Designing a minibinder against pyridoxamine 5'-phosphate oxidase from Nocardioidaceae

Target sequence: MSVVTSLERLDQDQCAGLLAAGVYGRLVLLADGRPEIVPVNYTTHAGAAWVRTSPGSLLDRYADGAALLLEVDHVDHERAHGWSVVARGRGERVSDEELRSADLHFPGPPRWVRHDDAAWVRLRWDELTGRRTGSGWDLTHGLPVRRASR

Starting binder, 65 residues: MIDFEDLGFSDEDKEAYEKFQKKVENGEATDEDFLNVLAIFMHSDNKEEVFEEIKKISEEYYASR

Here is the predicted structure of the unmutated complex.
Amino acid sequence: MSVVTSLERLDQDQCAGLLAAGVYGRLVLLADGRPEIVPVNYTTHAGAAWVRTSPGSLLDRYADGAALLLEVDHVDHERAHGWSVVARGRGERVSDEELRSADLHFPGPPRWVRHDDAAWVRLRWDELTGRRTGSGWDLTHGLPVRRASR
Amino acid sequence: MIDFEDLGFSDEDKEAYEKFQKKVENGEATDEDFLNVLAIFMHSDNKEEVFEEIKKISEEYYASR
């Protein structure tokens, strides 16, 4: 018998809220058929996760048109509590024109490099799944960085 | 062999993995099939180990084609 309790499913609003509160996750894609996992900073807006990357990076080269998976989690190792959310959808390379338009209509992610040194990938998700252990616990507690308002 | 009881997955997750295994064995697996399985296992507490196992399966599968 598994000692691990069944992972409680999160509903869509919980999943979207946890994604919106987070700033760091793991992007998974297939590059020439090989699974790759890339740590990313991201922000959410209009049903999509937006990721800044370097020109020539794995994401810049492979993410456009690719099926992407973004996983975001939190684990309290001391109490064995945690949650994870997976967002799935198609990746899109964001054009400079589109990025300029988006800057006019939403706050966007933090900027740490000059604008002309960045490439942007967007994951418009069409599927969210979420799992957790330790029901009744504040799911956003202990996030290393979270936005102040929801 | 992944032990689903040790990973805490549902019967639906087990069925999905079994279908995936058959597709790999039969040479019928697609990129989407690999991502579908990863979407399940990336929820686990040992997701890094599971990712590496799925990556090994993918590498062997595509190398044989």

The site lay mostly on the target's β-strands, where Val28, Leu30, Pro35, Ile37, Ala67 and Leu69 formed a hydrophobic patch flanked by charged residues such as Arg26, Glu71, Asp73, Arg88 and Arg131. The binder faced it mainly with helices 2 and 3. All structures and outcomes here were computed, not measured. Each trial mutated the baseline, the best binder so far.

Trial 1 combined D6Q, in a loop with no stable target contact, and L35D, where the helix 2 leucine had rested on target Leu30 and Ala67. The takeaway was that predicted binding deteriorated sharply. No reliable pose emerged, plausibly because a carboxylate was costly to bury against hydrophobic side chains.

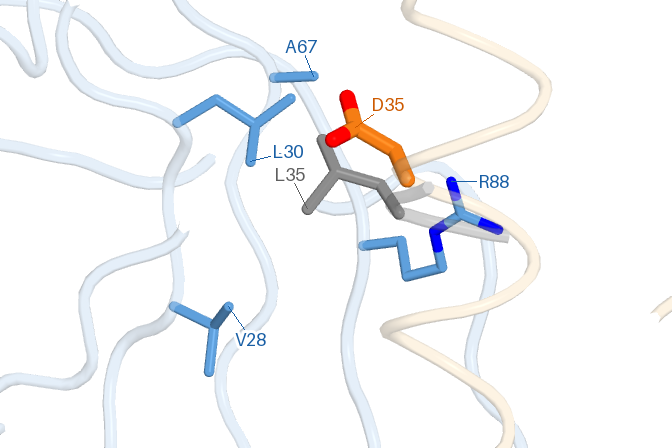
L35D laid onto the earlier pose near target Leu30 and Ala67, with the old side chain gray, the new one orange and target residues blue. Each close-up shows one of several predicted models, with close polar atoms joined by dashes; the text goes by what most predictions agree on, which may be fewer bonds.

Trial 2 made D6V, L35M and K47R. Besides the loop residue and leucine, this replaced helix 3's Lys47, which had formed salt bridges with target Glu71 and Asp73, close to Arg26. With these included, the binder was predicted to fall far below the baseline. Val6 stayed free, Met35 reached target Val28, Ala67, Leu68 and Leu69, and Arg47 kept the bridges, although binder Lys55 lost its bridge to target Glu36. These contacts did not explain so large a drop.

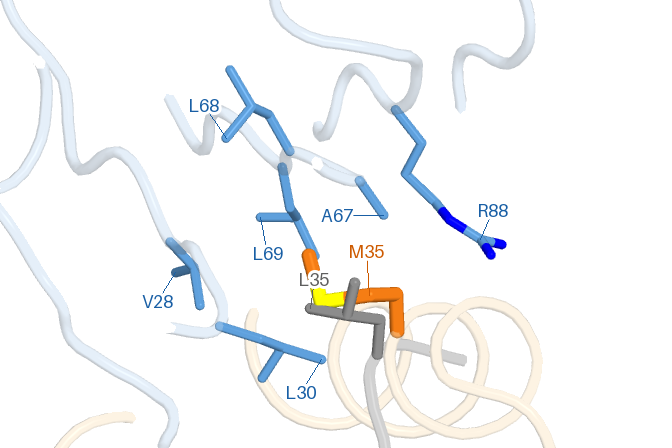
L35M among target Val28, Leu30, Ala67, Leu68 and Leu69.

Trial 3 paired E12N with A39V. In helix 1, Glu12 had bridged to target Arg9, while in helix 2, Ala39 had lain against target Arg88. The variant roughly matched the baseline in the predictions and was not kept. Asn12 only grazed Arg9, and Val39 met target Leu69. Either the exposed bridge mattered little or new packing offset its loss.

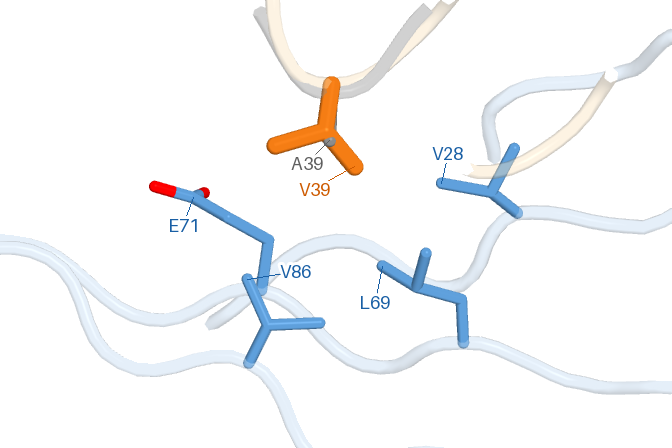
A39V near target Leu69 and Val86, with the old binder laid onto the new pose.

Trial 4 made D6N in the loop and F51L in helix 3, where the phenylalanine had covered target Val28, Pro35, Glu36 and Ile37. Under these mutations, computed affinity fell steeply. Asn6 made no lasting contact and Leu51 reached only Ile37, suggesting that leucine was too small to replace the ring.

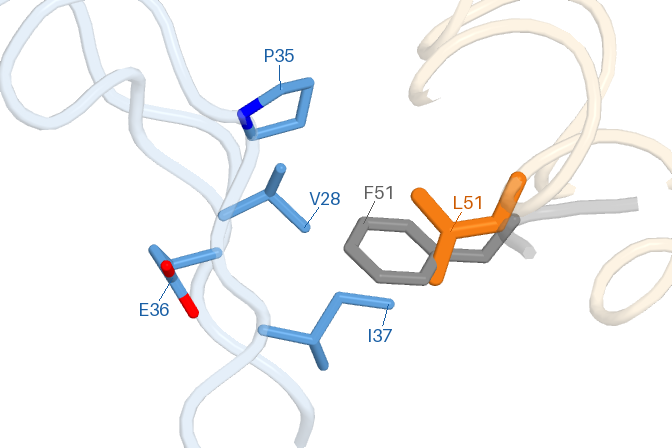
F51L facing target Val28, Pro35, Glu36 and Ile37.

Trial 5 brought together E12P, F34Y and F51A, changing the partner of target Arg9, a helix 2 ring that brushed target Leu30, and the ring over target Ile37. Bearing these, the binder was predicted to bind much less strongly. Tyr34 settled on Leu30, but neither Pro12 nor Ala51 held onto the target. Removing the ring at 51 was again a likely cause, though proline may also have disturbed helix 1.

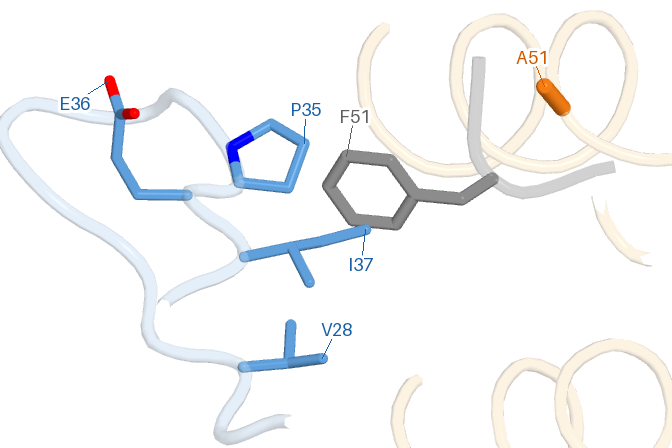
F51A opposite target Val28, Pro35, Glu36 and Ile37.

Trial 6 combined D6A in the loop with K47L, replacing the lysine that paired with target Glu71 and Asp73. Relative to the baseline, the pair seemed to disfavor the modelled complex strongly. Ala6 remained free, and Leu47 touched only target Arg26. Leucine relieved the meeting of like charges, but probably paid more for leaving the acids without their partner.

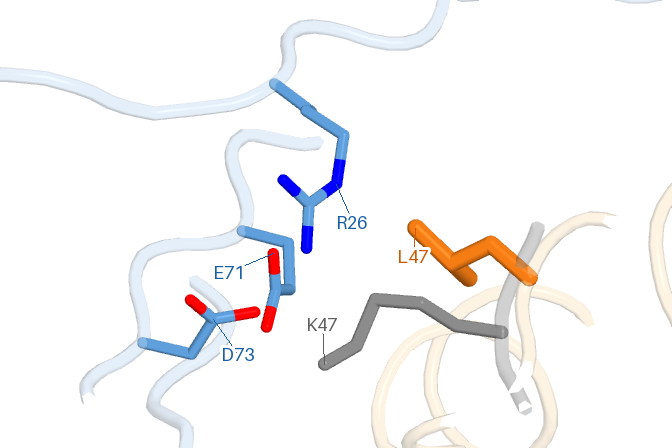
K47L beside target Arg26, Glu71 and Asp73.

Trial 7 made I40T, F51W and S58M. Ile40 had no stable contact, Phe51 covered the patch, and Ser58 in helix 3 touched target Pro35 and hydrogen-bonded to the Gly33 backbone. Here predicted binding held about steady, and the baseline stayed. Thr40 skimmed target Arg131, Trp51 kept the phenylalanine's partners, and Met58 traded the hydrogen bond for packing on target Leu30. A larger aromatic apparently fitted at 51.

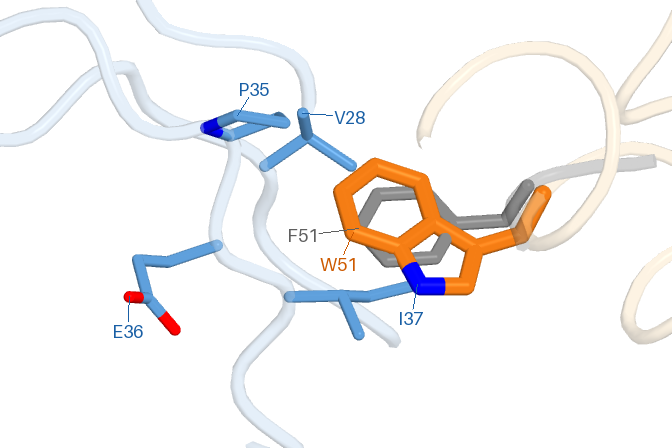
F51W against target Val28, Pro35, Glu36 and Ile37.

Trial 8 introduced G8M, D13W and H43N. Gly8 had lightly touched the target's N-terminal stretch, and Asp13 had bridged to target Arg131. His43, in helix 2, had hydrogen-bonded to target Ser84 and Thr129 while nestling against Val85, Val86, Gly130 and Arg131. With this set, the binder was expected to underperform badly. There was no dependable pose. Asparagine may have been unable to fill the histidine's niche, but the lost bridge or glycine could also have contributed.

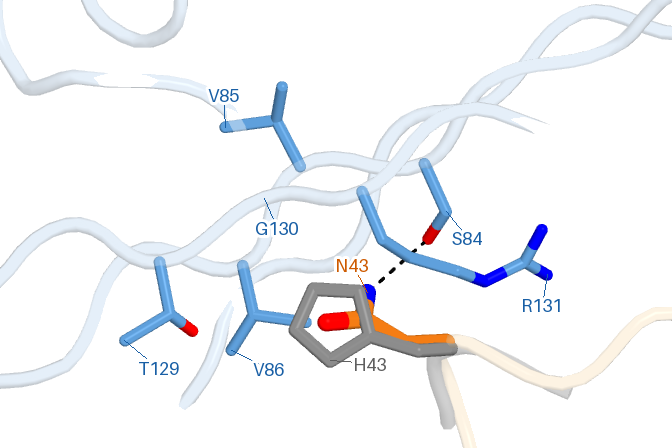
H43N near target Ser84, Val86, Thr129 and Arg131.

Trial 9 paired E5D, at a loop position without lasting contact, with E48K, where the helix 3 glutamate had just reached target Arg26. The variant stood below the baseline in predicted binding. Neither new side chain engaged the target, and binder Phe51 slipped off target Pro35. Placing another positive charge near Arg26 may have been unfavorable.

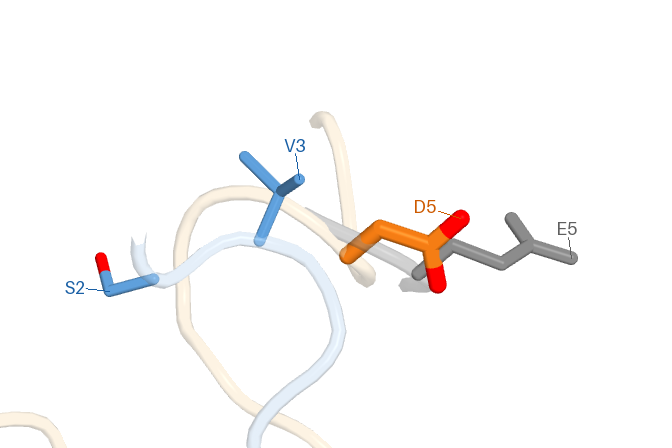
E5D near target Ser2 and Val3.

Trial 10 made D31F and L38G in helix 2. Asp31 had leaned on target Leu30, and Leu38 had only brushed target Val28, Pro35 and Leu69. Under this pair, predicted affinity dropped a long way. No trustworthy pose was found. Glycine could have loosened the helix and left a cavity, or the new ring may have crowded the edge of the site.

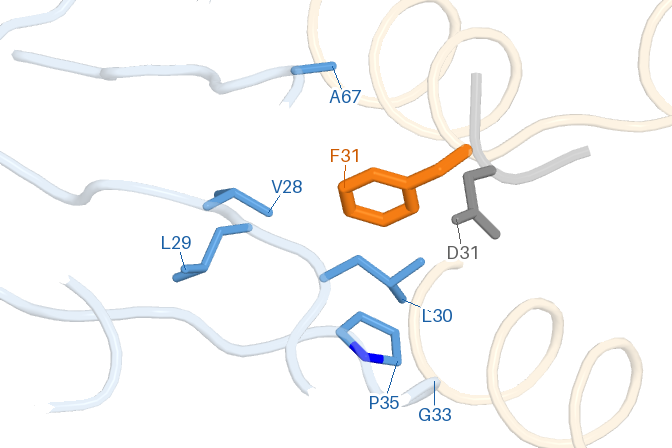
D31F near target Leu30, Gly33 and Pro35.

Trial 11 combined L38A, F51W and Y62F, altering the lightly engaged leucine, the ring on the patch, and a helix 3 tyrosine that sat on target Gly33. Bearing these, the binder was computed to bind far more weakly. Ala38 grazed only target Leu69, Trp51 kept Val28, Pro35 and Ile37, and Phe62 added Leu30. Since tryptophan had been tolerated in trial 7, suspicion fell on the others, particularly the loss of bulk at 38.

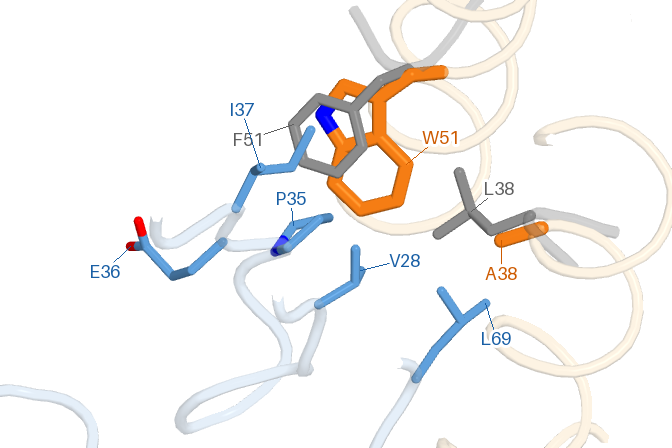
F51W and L38A near target Val28, Pro35, Ile37 and Leu69.

Trial 12 made D13Q, L35E and E48D, at residues that had respectively bridged to target Arg131, rested on Leu30 and Ala67, and skimmed Arg26. Relative to the baseline, the set seemed to work heavily against the predicted complex. No credible pose remained. As in trial 1, an acid on the hydrophobic patch was the likeliest problem, perhaps compounded by the lost charge at 13.

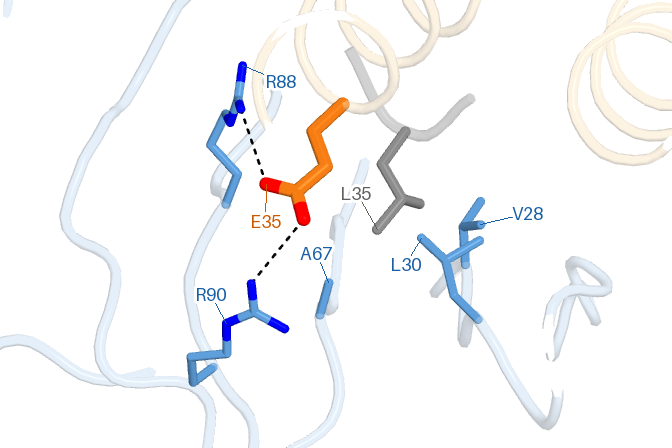
L35E near target Val28, Leu30, Ala67 and Arg88.

Trial 13 paired N36P with L38F in helix 2. Asn36 had hydrogen-bonded to target Arg88, and Leu38 had lightly met the patch. The result was a large deterioration in predicted binding. Pro36 touched Arg88 without the hydrogen bond, Phe38 pressed on target Val28 and Pro35, and binder Leu35 left target Leu30. A mid-helix proline probably distorted the binding face, though the larger ring could have shared the blame.

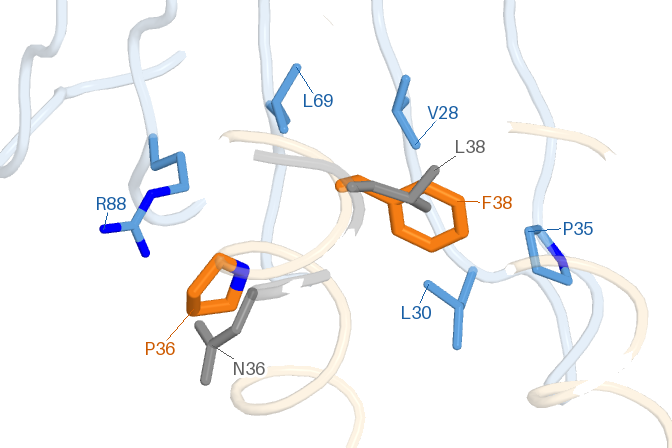
L38F and N36P near target Val28, Pro35 and Arg88.

Trial 14 made L35F and H43I, replacing the leucine on target Leu30 and Ala67 and the histidine bonded to target Ser84 and Thr129. With both present, the binder was predicted to trail the baseline by a wide margin. The pose shifted, and Phe35 spread onto target Val28 and Leu69. Ile43 touched target Val86 and made a backbone hydrogen bond to Arg131, but lost the histidine's bonds, which extra hydrophobic contact seemingly could not replace.

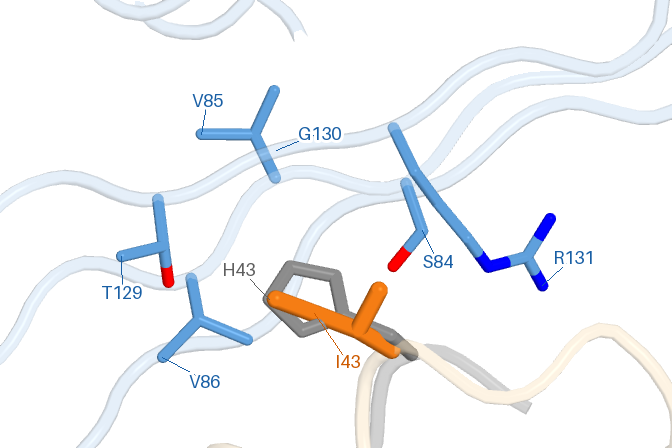
H43I beside target Ser84, Val86, Thr129 and Arg131.

Trial 15 combined D6A, L35M and S58A, changing the free loop residue, the leucine on the patch, and the serine bonded to target Gly33. The variant ranked below the baseline in predicted binding. Ala6 stayed free, and Met35 found the same partners as in trial 2. Ala58 kept target Pro35 but lost the hydrogen bond, and binder Phe51 and Lys55 both came off Pro35. With no larger side chain to compensate at 58, helix 3 may have been less well seated.

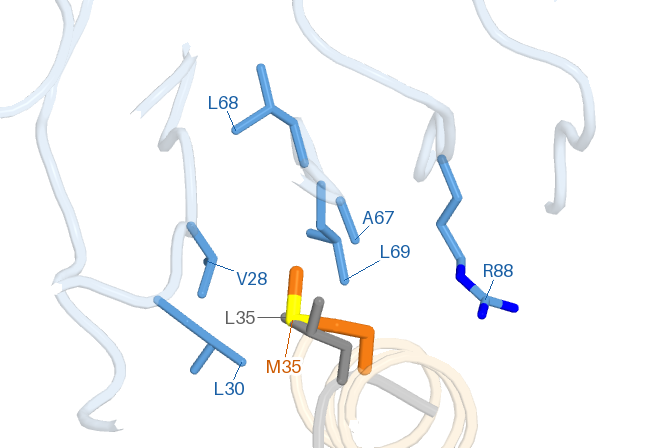
L35M near target Val28, Ala67, Leu68 and Leu69.

Trial 16 made L35M and N36D, at the leucine on target Leu30 and Ala67 and the asparagine bonded to target Arg88. Under these mutations, predicted affinity rose, and the variant became the baseline. Met35 kept both contacts and added target Leu68, while Asp36 formed a salt bridge with Arg88. Since methionine had also appeared in losing variants, the charge pair was the more attractive explanation, although neither mutation was tested alone.

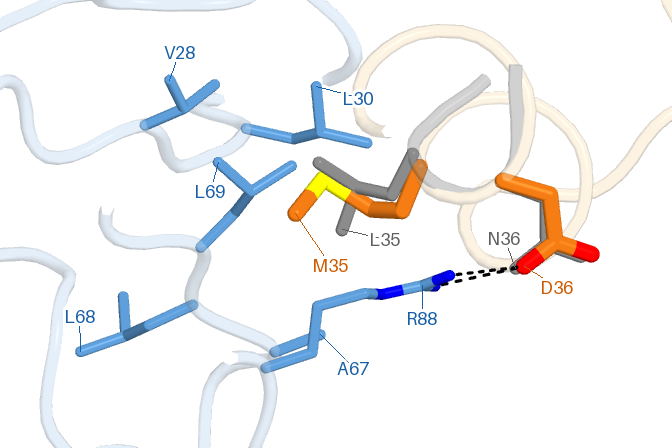
L35M and N36D beside target Leu30, Ala67, Leu68 and Arg88.

Trial 17 added D31E, D45N and E48D to that design. Asp31 had rested on target Leu30, while the loop residue Asp45 and Glu48 had no stable contact in this baseline. Bearing these, the binder was predicted to bind more strongly, and they were kept. Glu31 reached target Gly33 as well as Leu30, Asn45 stayed free, and Asp48 bridged to target Arg26. That bridge may have offset the repulsion between Arg26 and binder Lys47. E48D had also been present in trial 12, where the acid at 35 could have masked any benefit.

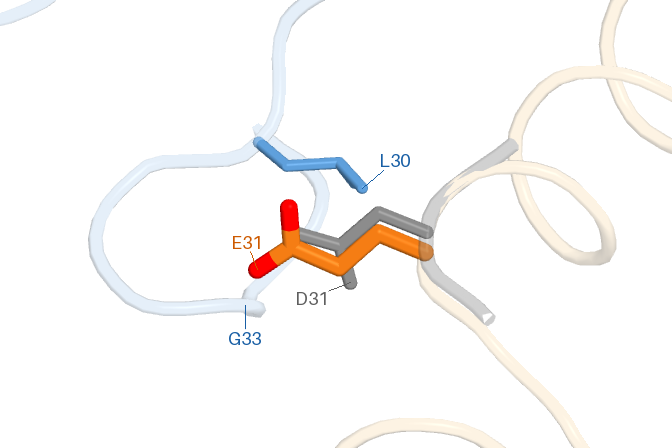
D31E beside target Leu30 and Gly33.

The best design overall carried D31E, L35M, N36D, D45N and E48D, ranked above the start, and had a confidently predicted interface.

Final binder: MIDFEDLGFSDEDKEAYEKFQKKVENGEATEEDFMDVLAIFMHSNNKDEVFEEIKKISEEYYASR

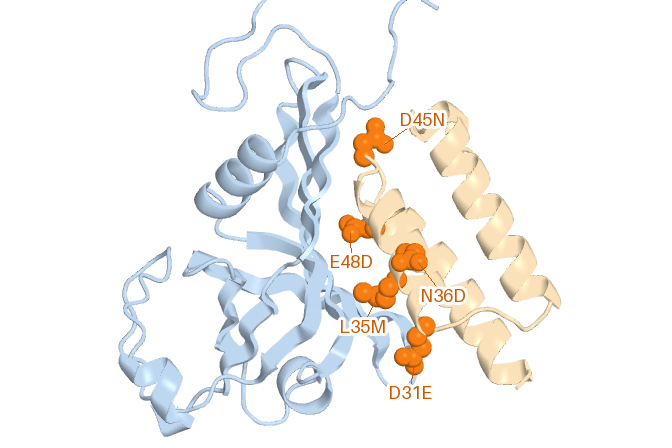
The whole final complex, with the target pale blue, the binder pale orange and side chains that differ from the start as orange spheres.

The predictions favored a hydrophobic center surrounded by matched polar groups, with the caveat that mutations always came in sets. On the target's hydrophobic patch, they favored methionine or leucine at binder position 35, leucine at 38, and an aromatic ring at 51. Binder His43 suited the niche at target Ser84 and Thr129, and Ser58 supplied a hydrogen bond to target Gly33, with Glu31 nearby. For charge, they favored binder Lys47 against target Glu71 and Asp73, and aspartates at 13, 36 and 48 facing target Arg131, Arg88 and Arg26, respectively.

They argued against acids at 35, smaller side chains at 38 or 51, proline within helix 2, replacing His43, removing the charge at 47, and a positive charge at 48. Every variant that changed binder Asp6 also lost ground, so despite its lack of stable target contact, it could not be assumed free to vary.